Mutating an antibody Fv against a helix-turn-helix transcriptional regulator

The starting design is an antibody Fv that sits against helices and a connecting loop of a helix-turn-helix transcriptional regulator from Paenibacillaceae. All structures and effects on binding here are computed, not measured.

Target: MDTIVGRVRHIRKFYKLNQQMFSKAINISQGRLSEIEKNICKPSAETLISLSQTFNVNLNWLLLGKGREIREE

Starting design: VH: EVQLVQSGAEVKKPGSSVKVSCKASGGTFSTYTYSWVRQAPGQGLEWMGAIWAVVDITNYAQKFQGRVTITADESTSTAYMELSSLRSEDTAVYYCARLQLGYGDFKYWGQGTLVTVSS VL: NFMLTQPHSVSESPGKTVTISCTRSSGSIGSDYVQWYQQRPGSAPTTVIYEGKKRPSGVPDRFSGSIDSSSNSASLTISGLKTEDEADYYCQSWDDSTSNAVFGGGTKLTVL

The predicted pose of the binder on its target:
């Protein structure tokens, strides 16, 4: 997916986590995650930072779509 | 090379518990997802649950909810599966398997641990 | 969870082609990737197809996977059948709503 929202959903599916488990891991509500994935609202900077730190996601990939998804091999 | 080495076969009585270990080598243990899959004699593969070690989250198949506990010990790179209140139908080979991130398949499997439940 | 239904057994002669189906009971077969595993007696399963149609290194190109959305199924096709292909085959996918892996019931392939 070519958007930040699409890349957030991609990471969730990458780890095979449902919305309830994923939202808990990144400290947002399941309802908020659902709205983000439906492109109803945008993820906050805090949400993107939490996602990157929790799942070792490369911020260049998350924000810009450049490079590898995960910082560690 | 990734290897998953499981603990040895066990013979258990009904009503007891068993805890099977799965020691992982190769790669960073805490970044992966470890599943437990069992196979009764002559039967198919049955997913029991998994631990997402990266976030320390567990999830279990409904059939095993309340009887199974999956844990991980990062310091020893070992995942564990404990099944309580054993019955004869729990006799099976128990496999640990590591999810290949991004691809969705269980690329790496342990050798299997036979658990026999008999009186 | 949805179910994945496979034929209990299939058989075919060496050199021929066999197809093993995997039908999803609810939701779309395309909602998550389908994997295929080969299991020989006494051994752990090994991947022969992942992401619906990709082969791991070392798996011969006579193994192929496909998806048919109209029948809501995946298929494993083995051409140029060899006696060493005799094994049990399982399809597997993930249920996104439950975060459960779902295995098909397995198919015994006999090479006669």
């Amino acid at each position: 997916m070519d958007t930040i929202v699409g890349r957030v959903r991609h990471i969730r599916k990458f780890y095979k986590l449902n919305q309830q488990m994923f939202s808990k891991a990144i400290n947002i509500s399941q309802g908020r995650l659902s709205e983000i994935e439906k492109n109803i609202c945008k993820p906050s900077a805090e949400t993107l930072i939490s996602l990157s730190q929790t799942f070792n996601v490369n911020l260049n990939w998350l924000l810009l779509g450049k490079g590898r998804e995960i910082r560690e091999e | 090379e990734v290897q998953l080495v499981q603990s040895g076969a066990e013979v258990k009585k009904p009503g007891s518990s068993v805890k099977v270990s799965c020691k992982a080598s190769g790669g960073t243990f805490s970044t992966y997802t470890y599943s437990w899959v069992r196979q009764a004699p002559g039967q198919g593969l049955e997913w029991m649950g998994a631990i997402w070690a990266v976030v320390d989250i567990t999830n279990y198949a409904q059939k095993f909810q309340g009887r199974v506990t999956i844990t991980a010990d990062e310091s020893t790179s070992t995942a564990y599966m404990e099944l309580s209140s054993l019955r004869s139908e729990d006799t099976a080979v128990y496999y640990c398997a590591r999810l290949q991130l991004g691809y969705g398949d269980f690329k790496y499997w342990g050798q299997g641990t036979l658990v026999t439940v008999s009186s | 969870n949805f179910m994945l239904t496979q034929p209990h057994s299939v058989s075919e002669s060496p050199g021929k082609t066999v197809t093993i189906s995997c039908t999803r009971s609810s939701g779309s077969i395309g909602s998550d990737y389908v994997q295929w595993y080969q299991q020989r007696p006494g051994s752990a399963p090994t991947t022969v197809i992942y992401e619906g149609k990709k082969r791991p290194s070392g798996v011969p190109d006579r193994f192929s996977g496909s998806i048919d959305s109209s029948s809501n199924s995946a298929s494993l096709t083995i051409s140029g059948l060899k006696t060493e292909d005799e094994a049990d085959y399982y399809c597997q996918s993930w249920d996104d709503s439950t975060s459960n892996a779902v295995f098909g019931g397995g198919t015994k392939l006999t090479v006669l």

Numbering is sequential along each chain. Heavy W52, V54, V55, I57, N59 and L101 cover a mostly hydrophobic patch formed by target F14, Y15, L17, M21, A25 and F55. Light D32 and D96 form salt bridges with the basic cluster of target R12, K13 and K16, while heavy L99 and light W94 rest against target K16. Light S97 and S99 hydrogen-bond to the target loop. Each mutant is compared with the parent sequence, the best design so far.

What does heavy L101H do?

Result: It is predicted to be beneficial and is kept. In CDR-H3, histidine lies against target F14 and Y15 just as leucine does, and neighbouring heavy G102 gains a backbone hydrogen bond with target F14. The gain may reflect how the loop settles more than the side chain itself.

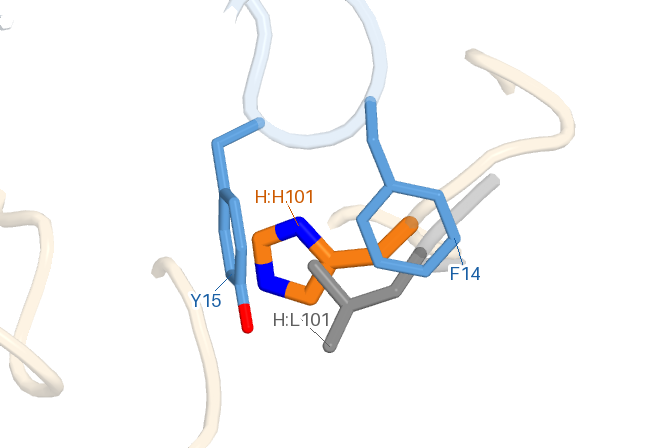
Heavy L101H beside target F14 and Y15, with the old side chain gray, the new one orange and target residues blue. Only one of the repeated predictions is pictured each time, with dashes for its possible hydrogen bonds; a bond that most other predictions lack is treated as absent in the text.

How does heavy V54I fare?

Result: The mutant is more likely to bind, by the model, and becomes the parent sequence. Both side chains contact target Y15 and F55 from CDR-H2. Isoleucine's extra carbon probably fills the space beside these aromatic rings more fully.

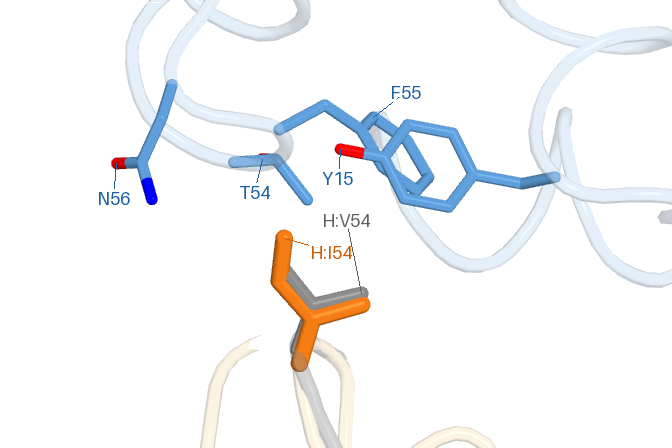
Heavy V54I with target Y15, T54, F55 and N56.

What follows from heavy I57M/light Y33D?

Result: The pair is predicted to be beneficial, and both mutations are carried forward. Methionine keeps isoleucine's contact with target M21 and also reaches target K24. Light position 33 has no steady contact before or after. Elsewhere, light D32 loses its salt bridge to target K16, and light S99 its contact with target M21. Methionine's reach may help, but neither mutation is tested alone.

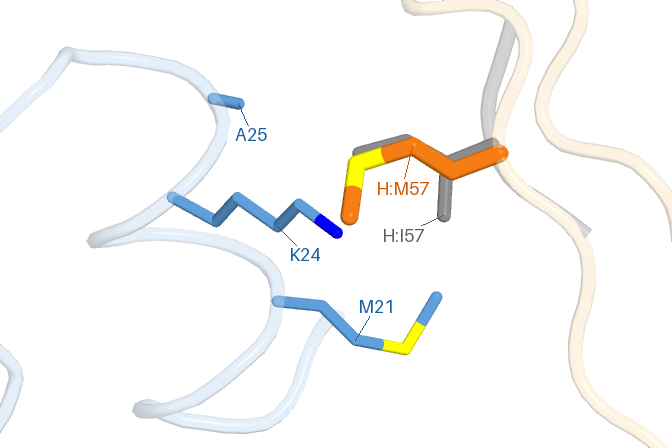
Heavy I57M with target M21, K24 and A25.

What is the effect of light D96N/S99R?

Result: This mutant is far less likely to bind, by the model, and is discarded. Asparagine gives up aspartate's salt bridges to target R12 and K13, making a backbone hydrogen bond to target N18 instead. Arginine lies against target L17 and M21 but lacks serine's hydrogen bonds to the backbone of target K16 and N18. Heavy N59, light D32 and light W94 also lose contacts. Added positive charge near a basic surface and a weakened hold on the loop are both plausible causes.

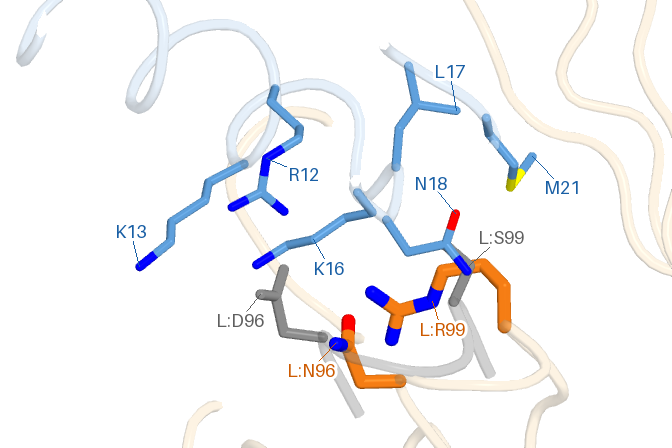
Light D96N/S99R with target R12, K13, K16, L17, N18 and M21.

Does light G30R change the prediction?

Result: It is predicted to be neutral and is not kept. Glycine has no steady contact, whereas arginine brings a like charge close to target K13, and the salt bridge from light D32 to that lysine disappears. The contacts look unfavorable and do not explain the tolerance.

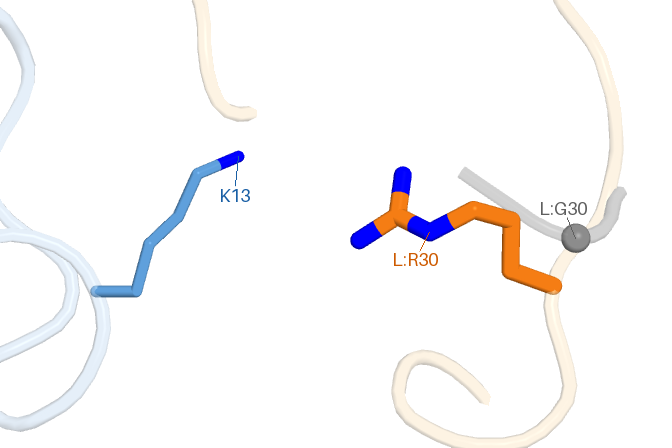
Light G30R with target K13.

What happens with light D96V?

Result: The mutant is about as likely to bind, by the model, so the parent sequence stands. Valine trades the salt bridges to target R12 and K13 for contact with target K16 and a backbone hydrogen bond with target N18. Heavy H101, light D32 and light S97 lose interactions too. The aspartate thus seems replaceable, which casts suspicion on light S99R in the earlier pair without proving it responsible.

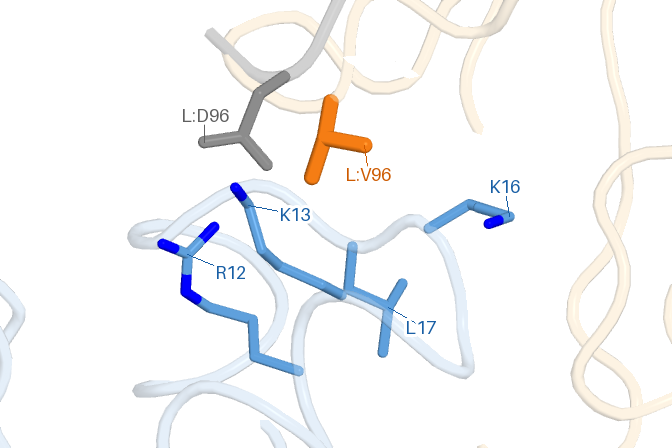
Light D96V with target R12, K13, K16 and L17.

How does heavy T58M compare?

Result: The prediction is neutral, and threonine stays. Either residue only grazes target M21, so the side chain probably contributes little. A new contact between heavy M57 and target A25 brings no evident gain.

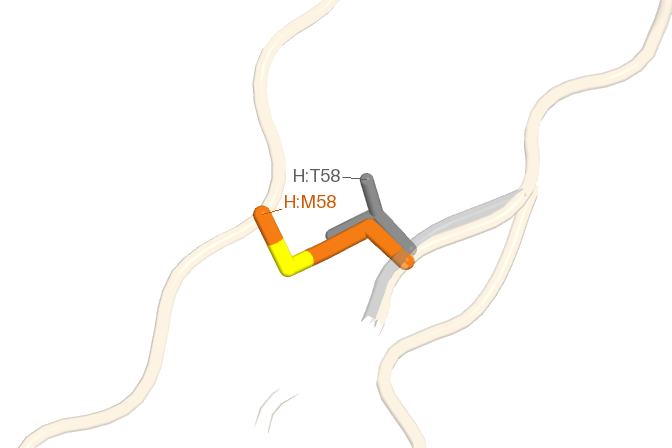
Heavy T58M, with no target residue near enough to draw.

What does heavy Y103W do?

Result: It is predicted to be neutral and is set aside. Tyrosine only brushes target K16, and the larger tryptophan finds no steady contact, so there appears to be little at stake.

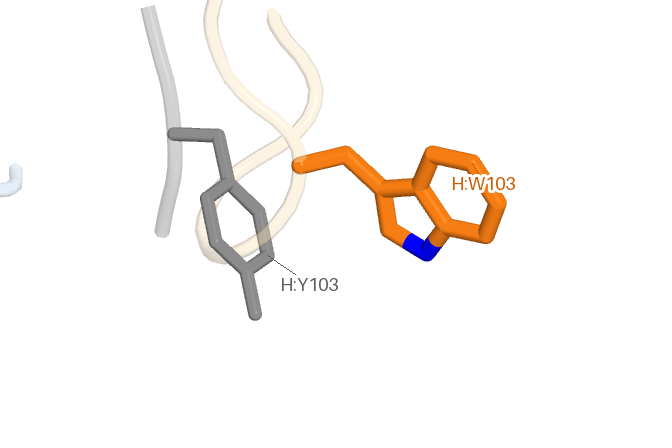
Heavy Y103W, with the old binder overlaid on the new pose and no target residue near enough to draw.

What is the effect of heavy M57L?

Result: By the model, binding is about equally likely, and methionine remains. Leucine contacts the same target residues, M21 and K24, suggesting that either hydrophobic side chain serves and the sulfur is unnecessary.

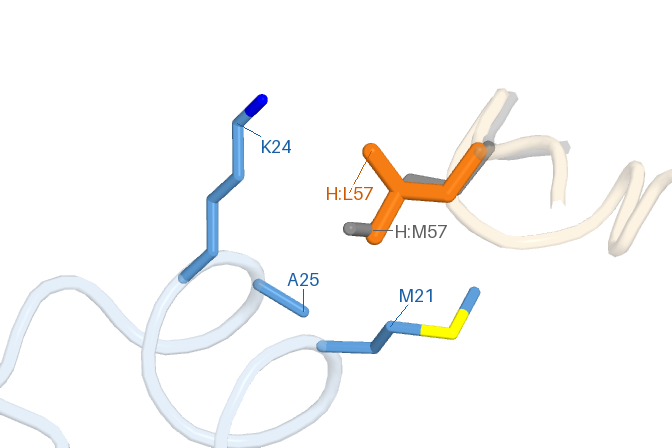
Heavy M57L with target M21, K24 and A25.

How does heavy Y103Q fare?

Result: This mutation is predicted to be neutral and is not adopted. Glutamine loses tyrosine's faint contact with target K16, while heavy D105 gains a salt bridge to that lysine. An aromatic ring seems dispensable here.

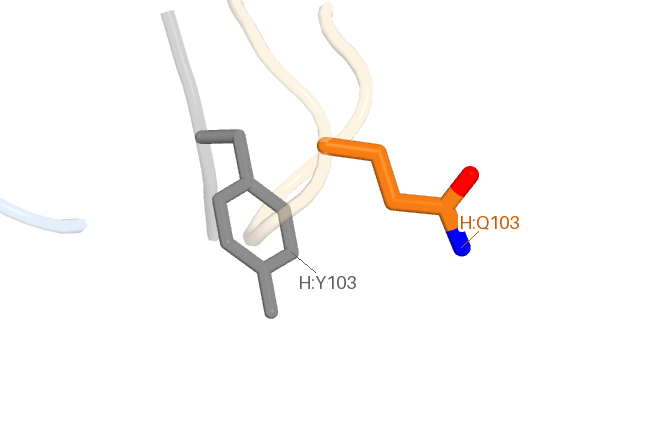
Heavy Y103Q, with the old binder overlaid on the new pose and no target residue near enough to draw.

What happens with heavy G104W?

Result: It is predicted to be deleterious, so glycine stays. Tryptophan presses against target K16, which glycine scarcely reaches. Heavy M57 gains contact with target A25, and light D32 loses its salt bridge to target K13. Despite the added contact, bulk may crowd this spot or restrict a loop shape that glycine allows.

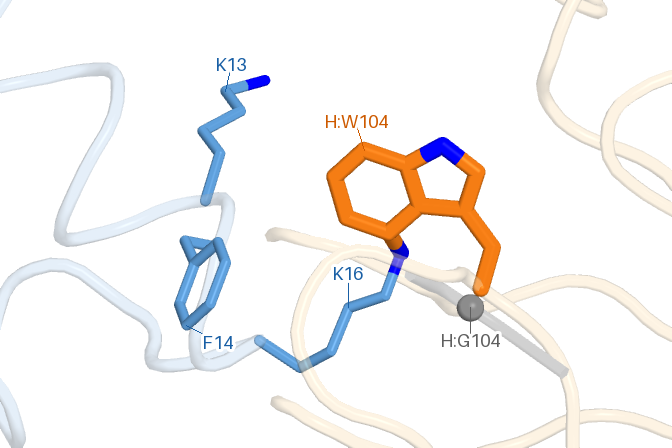
Heavy G104W with target K13, F14 and K16.

What does the reversion heavy H101L do?

Result: It is predicted to be neutral, and histidine is retained. Both residues contact target F14 and Y15, although light D32 loses its salt bridge to target K13 in the mutant. Histidine's earlier advantage does not show in this background, and the contacts do not reveal why.

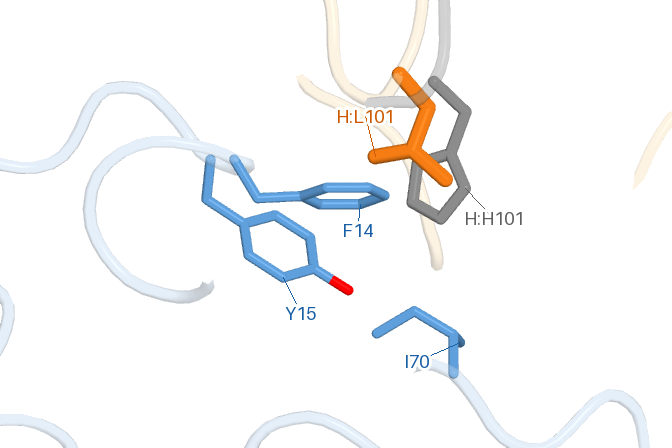
Heavy H101L with target F14, Y15 and I70.

Does light S31W change the prediction?

Result: The model finds binding about as likely as before, and the parent sequence is unchanged. Serine grazes target K13, while tryptophan has no stable partner. The salt bridge from light D32 to target K13 again disappears at no apparent cost.

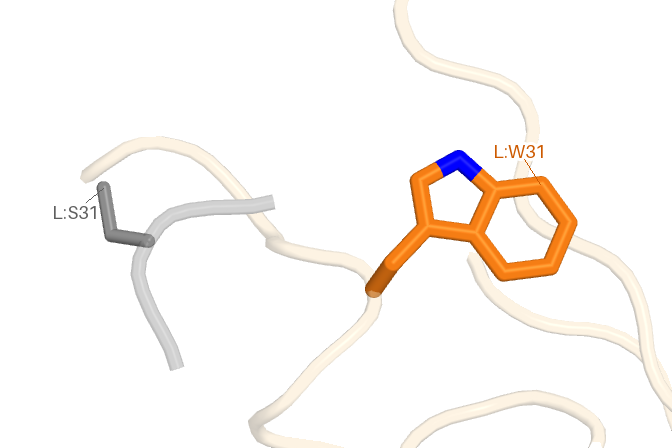
Light S31W, with the old binder overlaid on the new pose and no target residue near enough to draw.

What follows from heavy N59L/Y103L?

Result: The mutant is less likely to bind, by the model, and is dropped. Heavy L59 contacts target M21 as asparagine does, heavy L103 loses the faint contact with target K16, and heavy M57 reaches target A25. Tolerance of other residues at heavy position 103 points toward N59L, but that mutation is not isolated and the contacts offer no clear cause.

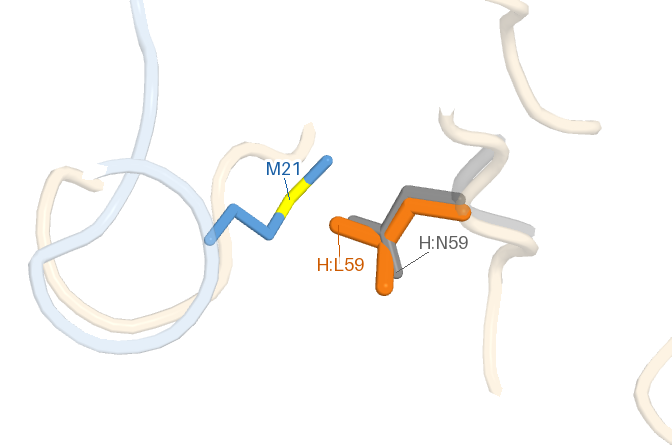
Heavy N59L with target M21.

How does heavy G102M compare?

Result: The predicted effect is neutral, and the mutation is left out. Glycine skims target F14, and methionine only skims target F14 and E73. The added side chain apparently buries too little surface to matter.

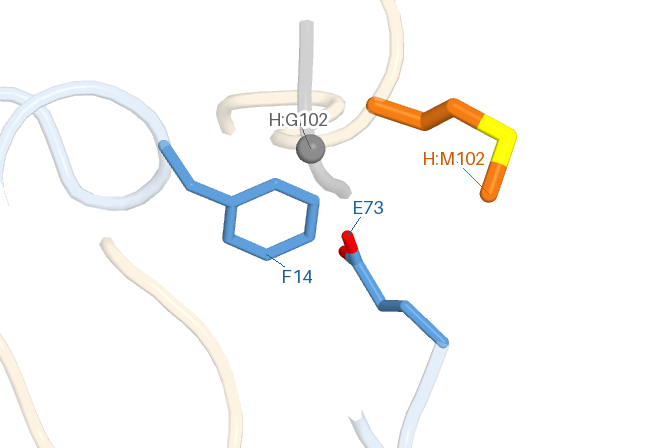
Heavy G102M with target F14 and E73.

What is the effect of heavy I54A?

Result: It is predicted to be deleterious, and isoleucine stays. Alanine loses the packing against target Y15 and F55 and merely brushes target T54. Together with the gain from valine to isoleucine, this suggests that the site rewards enough hydrophobic bulk to reach the rings.

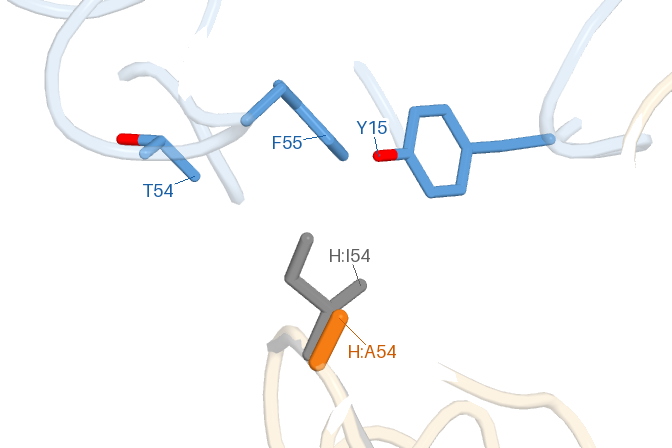
Heavy I54A with target Y15, T54 and F55.

How does heavy G104L/light S99Q fare?

Result: By the model, this pair is less likely to bind, and neither mutation is kept. Leucine rests on target K16, which glycine hardly meets. Glutamine keeps serine's hydrogen bond to the target K16 backbone and adds contact with target L17 and M21, but loses the bond to target N18. Heavy W52 shifts its hydrogen bond from the backbone of target Y15 to that of K16. Heavy V55 and M57 gain contacts, while heavy N59 and light D32 lose theirs. Either larger side chain could be disturbing the fit.

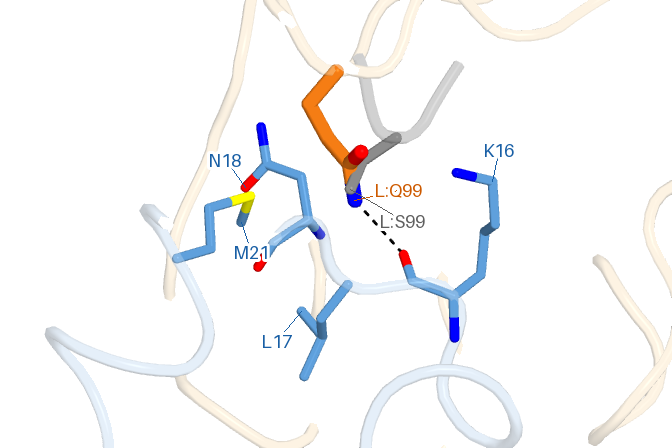
Light S99Q with target K16, L17, N18 and M21.

What happens with heavy W52Y?

Result: It is predicted to be strongly deleterious and is rejected. Tyrosine still contacts target L17 and M21 but lacks tryptophan's hydrogen bond to the target Y15 backbone. A new salt bridge from light D33 to target K16 and contact between heavy M57 and target A25 do not compensate. The indole probably matters because it combines a broad hydrophobic face with a well-placed hydrogen-bond donor.

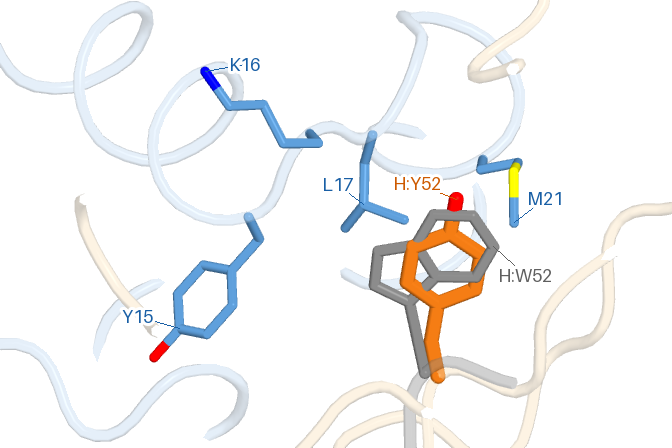
Heavy W52Y with target Y15, K16, L17 and M21.

The best design overall carries heavy L101H/V54I/I57M and light Y33D. By the model, it is far more likely to bind than the starting design, and its interface, which also includes a hydrogen bond from heavy T28 to target E73, is predicted with confidence.

Final design: VH: EVQLVQSGAEVKKPGSSVKVSCKASGGTFSTYTYSWVRQAPGQGLEWMGAIWAIVDMTNYAQKFQGRVTITADESTSTAYMELSSLRSEDTAVYYCARLQHGYGDFKYWGQGTLVTVSS VL: NFMLTQPHSVSESPGKTVTISCTRSSGSIGSDDVQWYQQRPGSAPTTVIYEGKKRPSGVPDRFSGSIDSSSNSASLTISGLKTEDEADYYCQSWDDSTSNAVFGGGTKLTVL

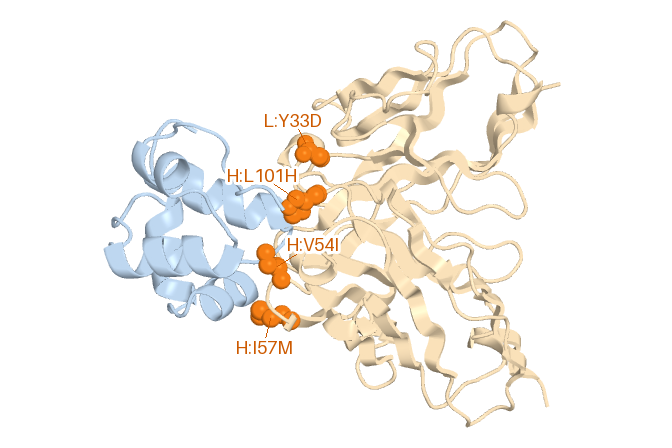
The whole final complex, with the target pale blue, the binder pale orange and side chains that differ from the start as orange spheres.

Against this target, the predictions favor covering the hydrophobic patch while hydrogen-bonding to the backbone from target Y15 to N18. They favor tryptophan at heavy 52, an aliphatic side chain of isoleucine's size at heavy 54, methionine or leucine at heavy 57, and histidine or leucine at heavy 101. Glycine is preferred at heavy 104. Small polar residues, serine at light 99 and asparagine at heavy 59, also look worth keeping, although that evidence comes only from paired mutations.

The salt bridges to target R12 and K13 appear replaceable, and changes at fringe positions such as heavy 58, 102 and 103 or light 30 and 31 bring no predicted gain. The predictions argue against giving up the backbone hydrogen bond of heavy W52, shrinking heavy 54, or placing bulky side chains against the target loop at heavy 104 and, less certainly, light 99.